# Mutating a minibinder against a pentapeptide repeat protein

The target is a pentapeptide repeat-containing protein from Chloroflexota.

Target sequence: MGDAEGGILPSLQKIDLTKSAKYSIDDWHKSHPSERLNLSGKDLSGLDLSGWDFTRAIFDGSDLSQCKLVGTIFSEASLKRTNLTGAVMTQAILHRANCSDATIVDVKLDGANMYRCILKGADISGTTFKAAHVLKVMWPEISNSGDLRGRGVISPIIDL

Starting binder: DRRNRINVDPDDTPDDLLYHLRFLFRSLALFGRDDARAIVRRAYEKLKARGRVDFGFEPIEPENYSEEERREFRAQL

Co-folded model of the target and the binder:
């Protein structure tokens, strides 16, 4: 009987992503605790998805450019090859998110929790990480400590 | 609430846990409610005065956060 909930994925493109749609996604998580919400290849550009819970969702190849993603939860989500150009991701949660080969150009990730986030092959041009949690991030090849400090990344913290 | 800023993994080392705590301190100091921010800052100042805590290599270099920047971060919530 979960077939009806599986239909959420095809219809999300046509749903006004209001608060009522947010509740539908929350209900999906409850009904399908072992399944991942599949939003791959979707054009979601320009939407305000702030505070939405996309834990373990699949956005591979999706367009999230110019989205407002303040406090949005992407824990363990797949964002491979996702276009995030110009998104506002302040305080987003990207714990263990896979952003391999994503376009993260001109993104605000200030205050984001990026613990163990994978950024291999990602384009992070123009993106800031002021006060972000970046412990154990897998950075793209161009990154080094000097370049990342200019984007707000800080060195390991000494004792409390 | 899954929007809590800290995710702790079972294999975290003591140094990892200290990093999580500093992230929590910065997040609360920058983005928390005014009463929570005041409490966190007072506790930090007392611990720092006793030599228990030091931001050391915590540069808000090159980016110091102005009050305007902090308000902007909160307003985006």

All structures and effects on binding described here are computed, not measured in an experiment.

## Phe23 to Met and Phe31 to Tyr

Both mutations lie in the binder's first helix, where Phe23 rests against target Asn113, Ala132 and His133, and Phe31 against target Gln91 and Gly111. The variant is predicted to bind worse and is set aside. It has no reliable bound structure, so the cause is unclear.

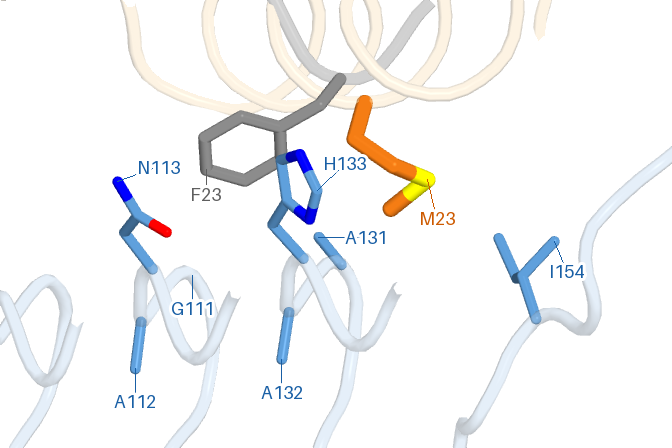
Phe23 to Met, with the old side chain gray, the new one orange, and target residues including Asn113 and His133 blue. Dashes in these pictures mark polar contacts in a single prediction; the discussion ignores those that don't recur across predictions.

## Arg3 to Gln and Tyr19 to Ala

Loop residue Arg3 grazes the target around Ile73 and Ile93, while Tyr19 in helix 1 lies against target His133 and Leu135 and hydrogen-bonds to the Val134 backbone. Together the mutations are predicted to improve binding, and both are kept.

Neither new residue makes much contact, but the binder shifts, bringing its His20 against target His133 and its Gln76 against target Lys108. Binder Asp12 loses a salt bridge to target Arg116. Removing the bulky ring may allow this resettling, though neither mutation is tested alone.

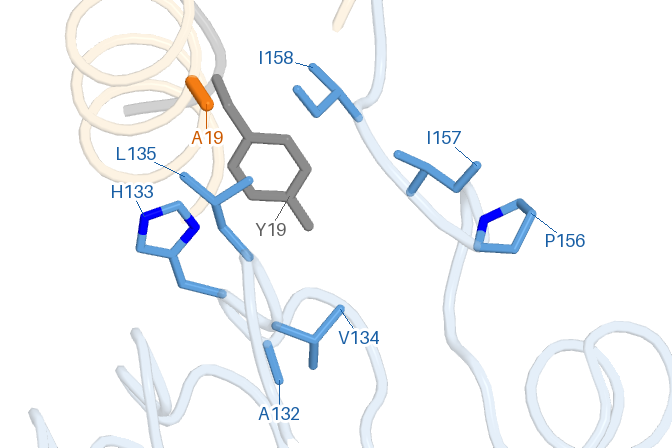
Tyr19 to Ala beside target His133, Val134 and Leu135.

## Arg22 to Lys and Tyr65 to Phe

Arg22 in helix 1 has no lasting partner, and loop residue Tyr65 touches target Ile154. Predicted binding is essentially unchanged, so neither mutation is retained. Binder Phe65 meets target Ala131 and binder Glu69 pairs with target Lys130, perhaps offsetting lost packing on target Lys108.

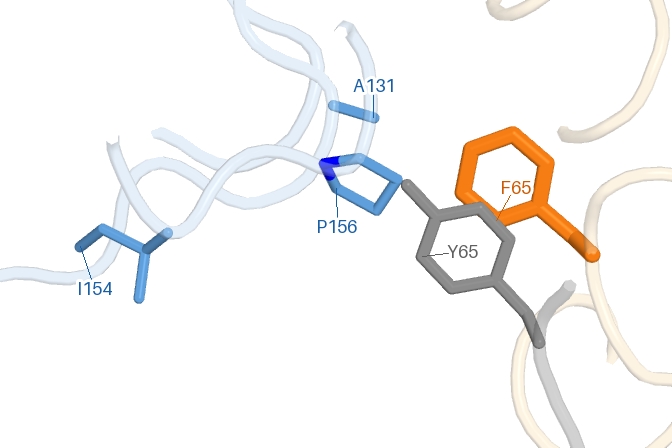
Tyr65 to Phe near target Ala131 and Ile154.

## Asp12 to Asn and Phe73 to Met

Loop residue Asp12 hydrogen-bonds to target Tyr115, and Phe73 in helix 3 leans on target Asp110 and Lys130. This variant is predicted to bind far worse than the best design so far and cannot be placed reliably. A neutral amide may accept the tyrosine's hydrogen bond less well than a carboxylate, but the two effects are not separated.

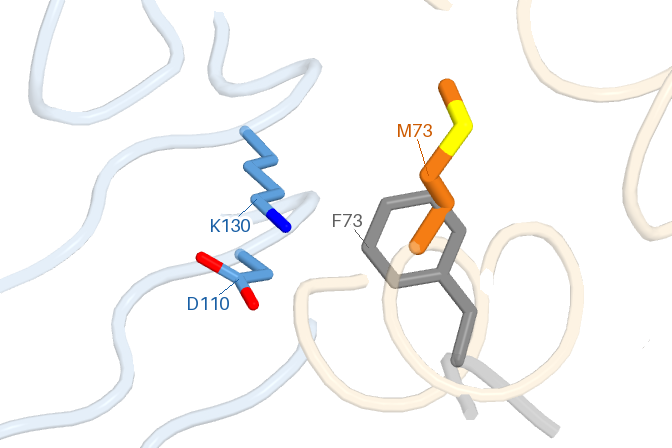
Phe73 to Met, overlaid on the earlier pose, near target Asp110 and Lys130.

## Asp9 to Ser and Asp16 to Ala

Loop residue Asp9 hydrogen-bonds to target His95 and forms salt bridges with target Arg96 and Arg116. Asp16 in helix 1 pairs with target Lys136. Replacing both is predicted to impair binding severely. No trustworthy pose emerges, plausibly because these basic target residues lose acidic partners.

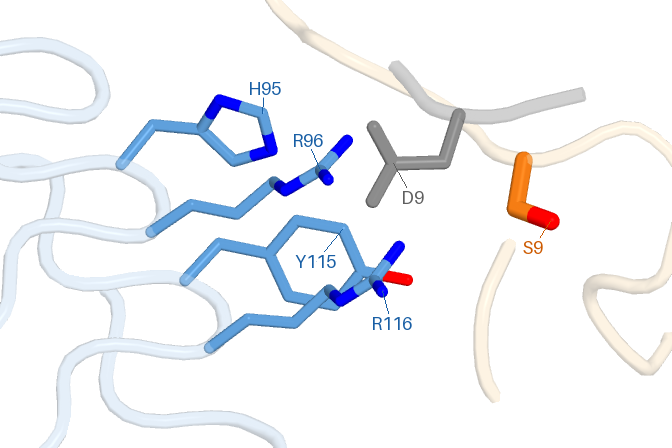
Asp9 to Ser among target His95, Arg96 and Arg116.

## Phe73 to Ile

Here only Phe73 changes, giving up the ring that meets target Asp110 and Lys130. Binding is predicted to stay about the same, and Phe remains. Ile73 makes no lasting contact, the binder shifts, and its Gln76 loses a hydrogen bond to target Thr90. The ring seems dispensable, which casts suspicion on Asp12 to Asn in the earlier pair.

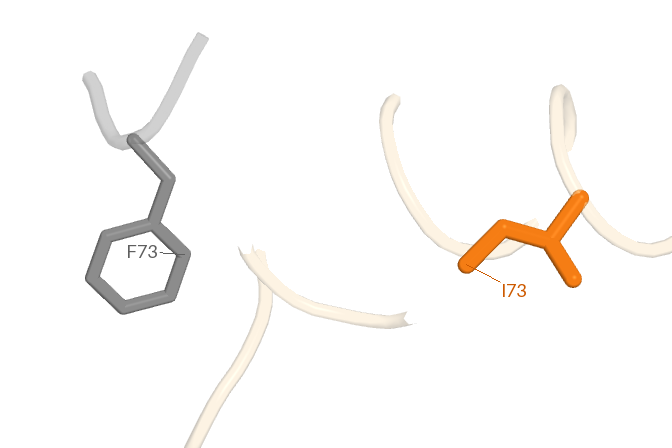
Phe73 to Ile, with the old binder overlaid on the new pose and no target residue near enough to draw.

## Asp11 to Trp and Gln76 to Trp

Loop residue Asp11 forms a salt bridge with target Arg116, while Gln76 in helix 3 hydrogen-bonds to target Thr90 and touches target Lys108. The variant is predicted to bind much worse. Its placement is uncertain, but large indoles may be poor substitutes for these polar partners.

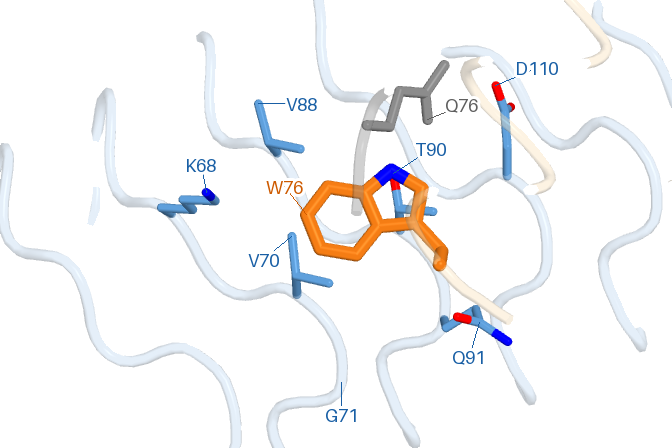
Gln76 to Trp, overlaid on the earlier pose, near target Val70, Thr90 and Asp110.

## Asp16 to Phe

Asp16 lies against target Leu135 as well as pairing with target Lys136. This mutation alone is predicted to impair binding greatly, leaving no dependable pose. A ring could in principle suit the leucine, so the result suggests that charge or small size matters more here.

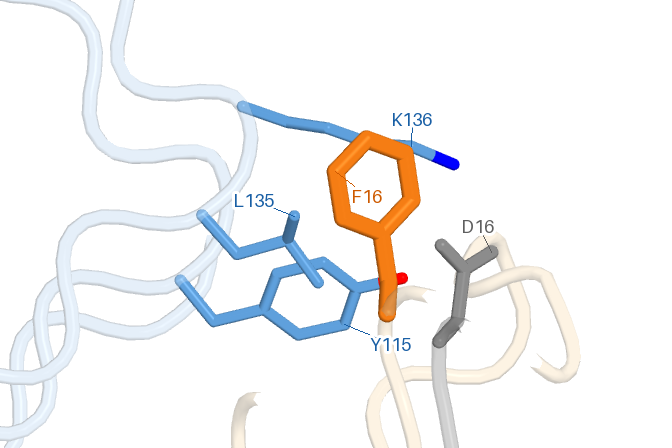
Asp16 to Phe, overlaid on the earlier pose, beside target Leu135 and Lys136.

## Ser27 to Asn

Ser27 in helix 1 hydrogen-bonds to target Gln91. With Asn, the design is predicted to bind far better and becomes the best design so far.

Asn27 keeps that bond and adds one to the backbone of target Gly111, probably because its amide reaches farther and can both donate and accept. Binder Asn7 also gains a hydrogen bond to target Asn113 and binder Arg2 settles against target Ile73, although binder Phe31 leaves target Gly111.

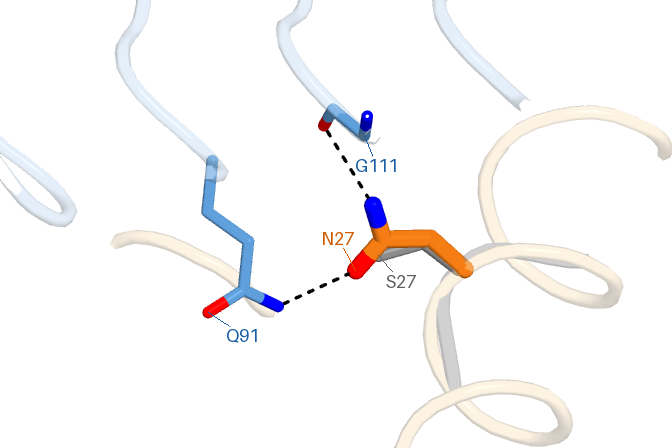
Ser27 to Asn with target Gln91 and Gly111.

## Gln3 to Arg and Asn7 to Pro

In the binder's opening loop, Gln3 brushes target Gln91, while Asn7 touches target His95 and hydrogen-bonds to target Asn113. The pair is predicted to impair binding and is dropped. In a shifted pose, Arg3 gains a salt bridge to target Asp53. Pro7 touches both former partners but lacks the hydrogen bond, a loss that may outweigh the gain.

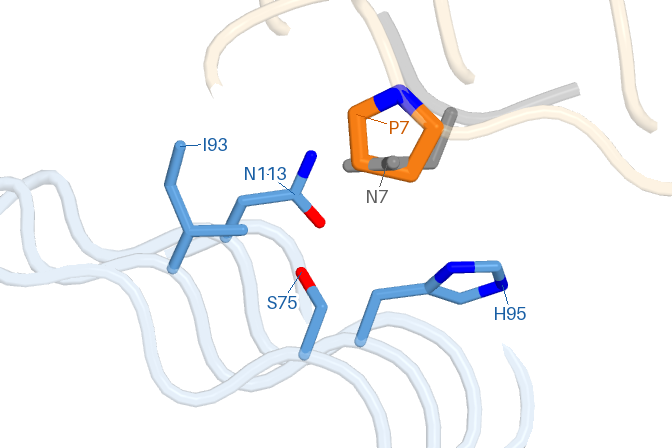
Asn7 to Pro near target His95 and Asn113.

## Arg26 to Asp and Gln76 to Arg

Arg26 in helix 1 only skims target Ile154, whereas Gln76 now hydrogen-bonds to target Thr90 and Asp110. The variant is predicted to bind far worse. Asp26 scarcely reaches target Ala131 and Arg76 holds no stable contact, so losing the glutamine's bonds is a plausible cause.

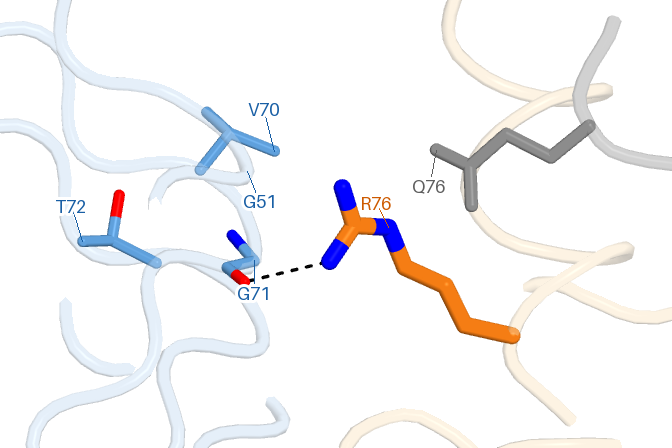
Gln76 to Arg near target Val70 and Gly71, with the old binder overlaid on the new pose.

## Phe23 to Leu and Leu30 to Val

Phe23 covers target Gly111 through Asn113, Ala132 and His133, while Leu30 on the same helix lightly touches target Ala131. These mutations are predicted to impair binding sharply. There is no reliable structure to inspect, but leucine may cover this patch less well than a flat ring.

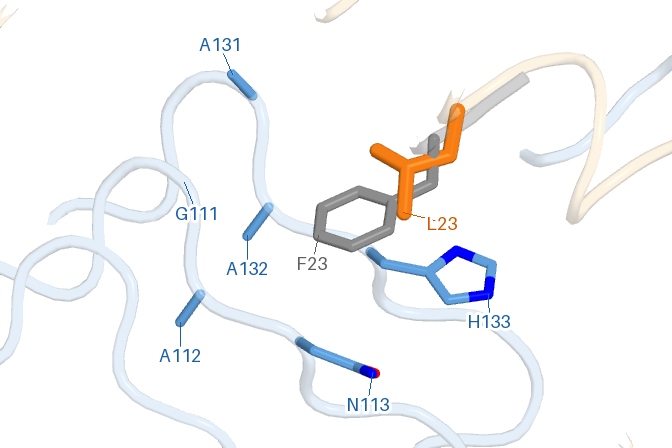
Phe23 to Leu against target Gly111, Asn113, Ala132 and His133.

## Gln3 to Arg and Gly56 to Glu

Gln3 has only a glancing contact with target Gln91, and Gly56, also in a loop, has no consistent partner. The variant is predicted to bind better, and both mutations are carried forward.

Arg3, the starting residue restored, lies against target Gly71 and hydrogen-bonds to target Gln91. Binder Phe31 gains packing on target Asp110 and Gly111, and binder Ile60 on target Leu160. Arginine's reach may help, but Glu56 could contribute indirectly despite making no lasting contact.

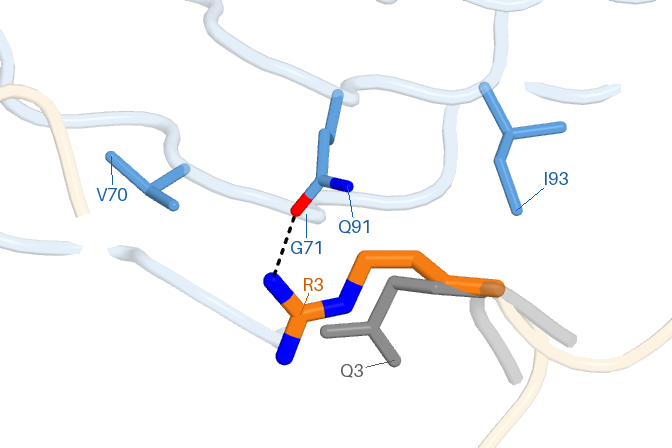
Gln3 to Arg beside target Gly71 and Gln91.

## Asp12 to Glu and Gln76 to Arg

Asp12 hydrogen-bonds to target Tyr115, and Gln76 to target Thr90 and Asp110. Lengthening both side chains is predicted to impair binding greatly. Glu12 still touches the tyrosine but loses its bond. Arg76 loses the glutamine's bonds and sits by target Lys108, where like charges probably repel.

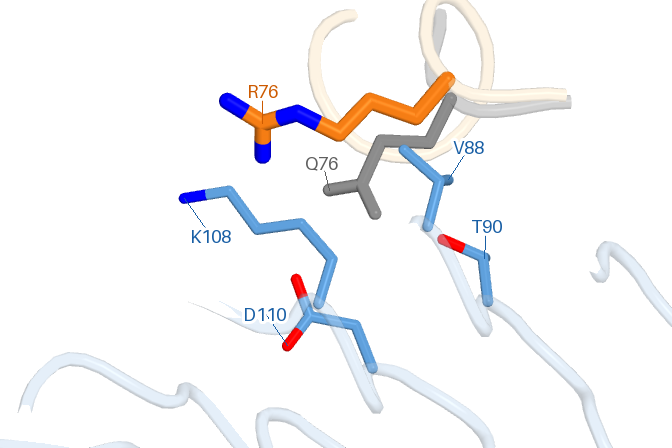
Gln76 to Arg among target Thr90, Lys108 and Asp110.

## Phe23 to Leu and Arg26 to Lys

Phe23 spans target Gly111, Asn113, Ala132 and His133, and Arg26 now rests on target Asp159. The resulting design is predicted to bind much worse. The binder shifts, Leu23 retains only target His133, and Lys26 has no regular partner. This suggests the ring's breadth matters, although position 23 never changes alone.

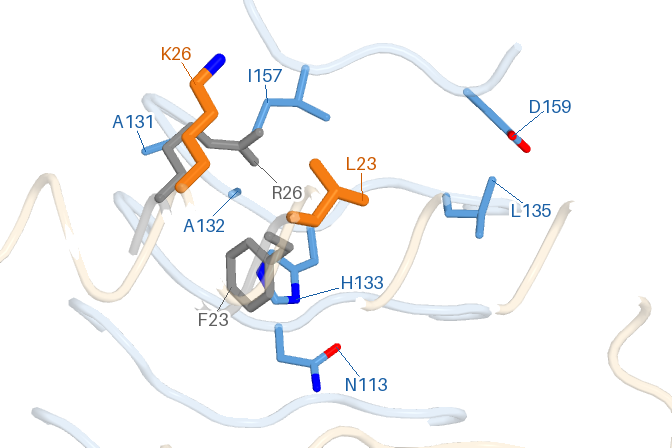
Phe23 to Leu and Arg26 to Lys near target Asn113, His133 and Asp159.

## Arg22 to Leu and Gln76 to Phe

Arg22 now touches target Asp159, while Gln76 bonds to target Thr90 and Asp110. The replacements are predicted to impair binding severely. As the pose changes, Leu22 disengages and Phe76 moves to target Gly51, Val70 and Gly71. That packing apparently cannot make up for the lost polar contacts.

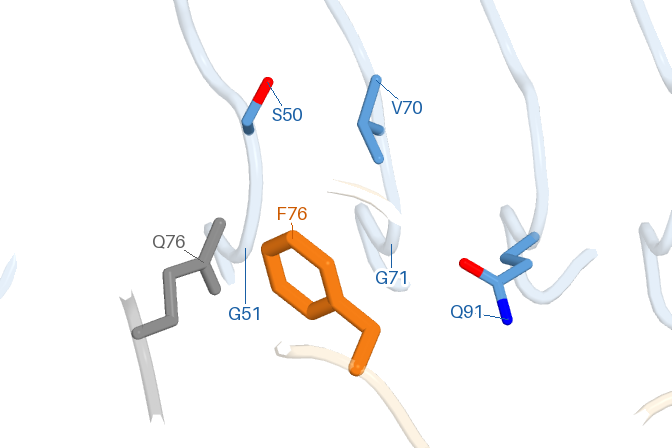
Gln76 to Phe near target Gly51, Val70 and Gly71, with the old binder overlaid on the new pose.

## Arg3 to Glu and Asn7 to Phe

Arg3 hydrogen-bonds to target Gln91, and Asn7 to target Asn113. This variant is predicted to bind worse than the best design so far. Glu3 finds no stable partner, and Phe7 lies against target Ile93 and His95. The missing side-chain hydrogen bonds probably cost more than the new contacts return.

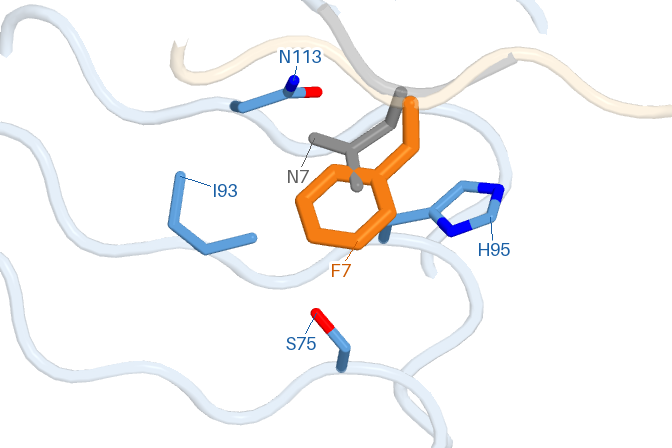
Asn7 to Phe beside target Ile93, His95 and Asn113.

## Arg22 to Phe and Phe73 to Tyr

Arg22 contacts target Asp159, and Phe73 meets target Asp110 and Lys130. With both mutated, the design is predicted to bind far worse. Neither new ring stays on the target, and the shifted binder loses the bond from its Arg3 to target Gln91. The earlier tolerance of Ile73 points tentatively to position 22.

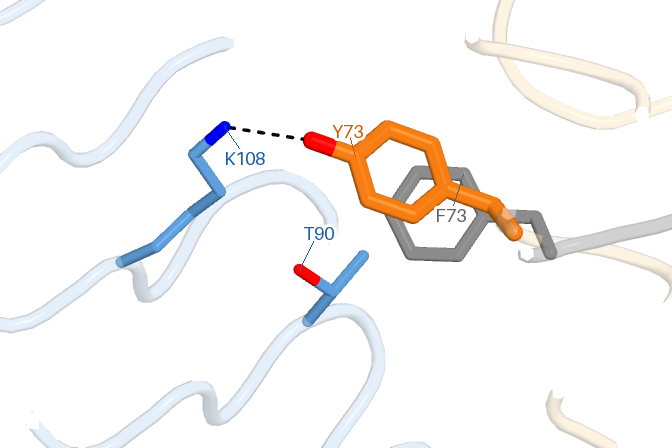
Phe73 to Tyr near target Thr90 and Lys108, with the old binder overlaid on the new pose.

## The final design and what the target favors

The best design overall carries Tyr19 to Ala, Ser27 to Asn and Gly56 to Glu, and is predicted to bind far better than the start.

Final binder: DRRNRINVDPDDTPDDLLAHLRFLFRNLALFGRDDARAIVRRAYEKLKARGRVDFEFEPIEPENYSEEERREFRAQL

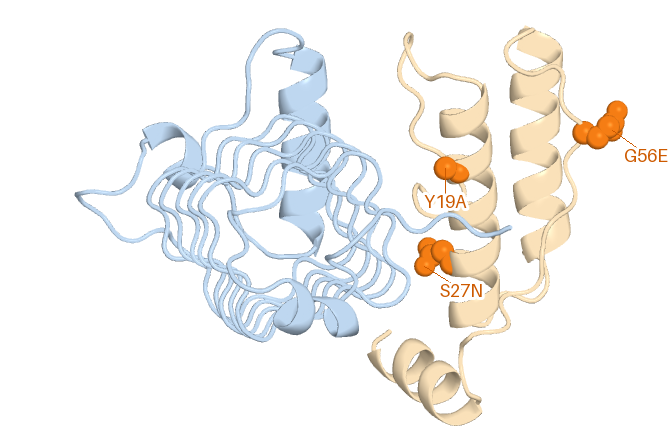
The final complex, with the target pale blue, the binder pale orange, and side chains that differ from the start as orange spheres.

The predictions favor short acidic side chains at binder positions 9, 11 and 16, facing target Arg96, Arg116 and Lys136, and Asp at position 12 for target Tyr115. They favor amides where the target offers hydrogen bonds: binder Asn7 for target Asn113, binder Asn27 for target Gln91, and binder Gln76 for target Thr90 and Asp110. Binder Phe23 supplies broad aromatic packing, supported by Phe31, and binder Arg3 reaches target Gln91. The evidence is most direct for positions 16 and 27, where single mutations have large predicted effects.

Binder position 19 can be small, and position 73 tolerates Ile. The predictions argue against neutralizing the aspartates, replacing the ring at 23 with an aliphatic chain, putting Arg at 76, or trading the interface amides for hydrophobic bulk.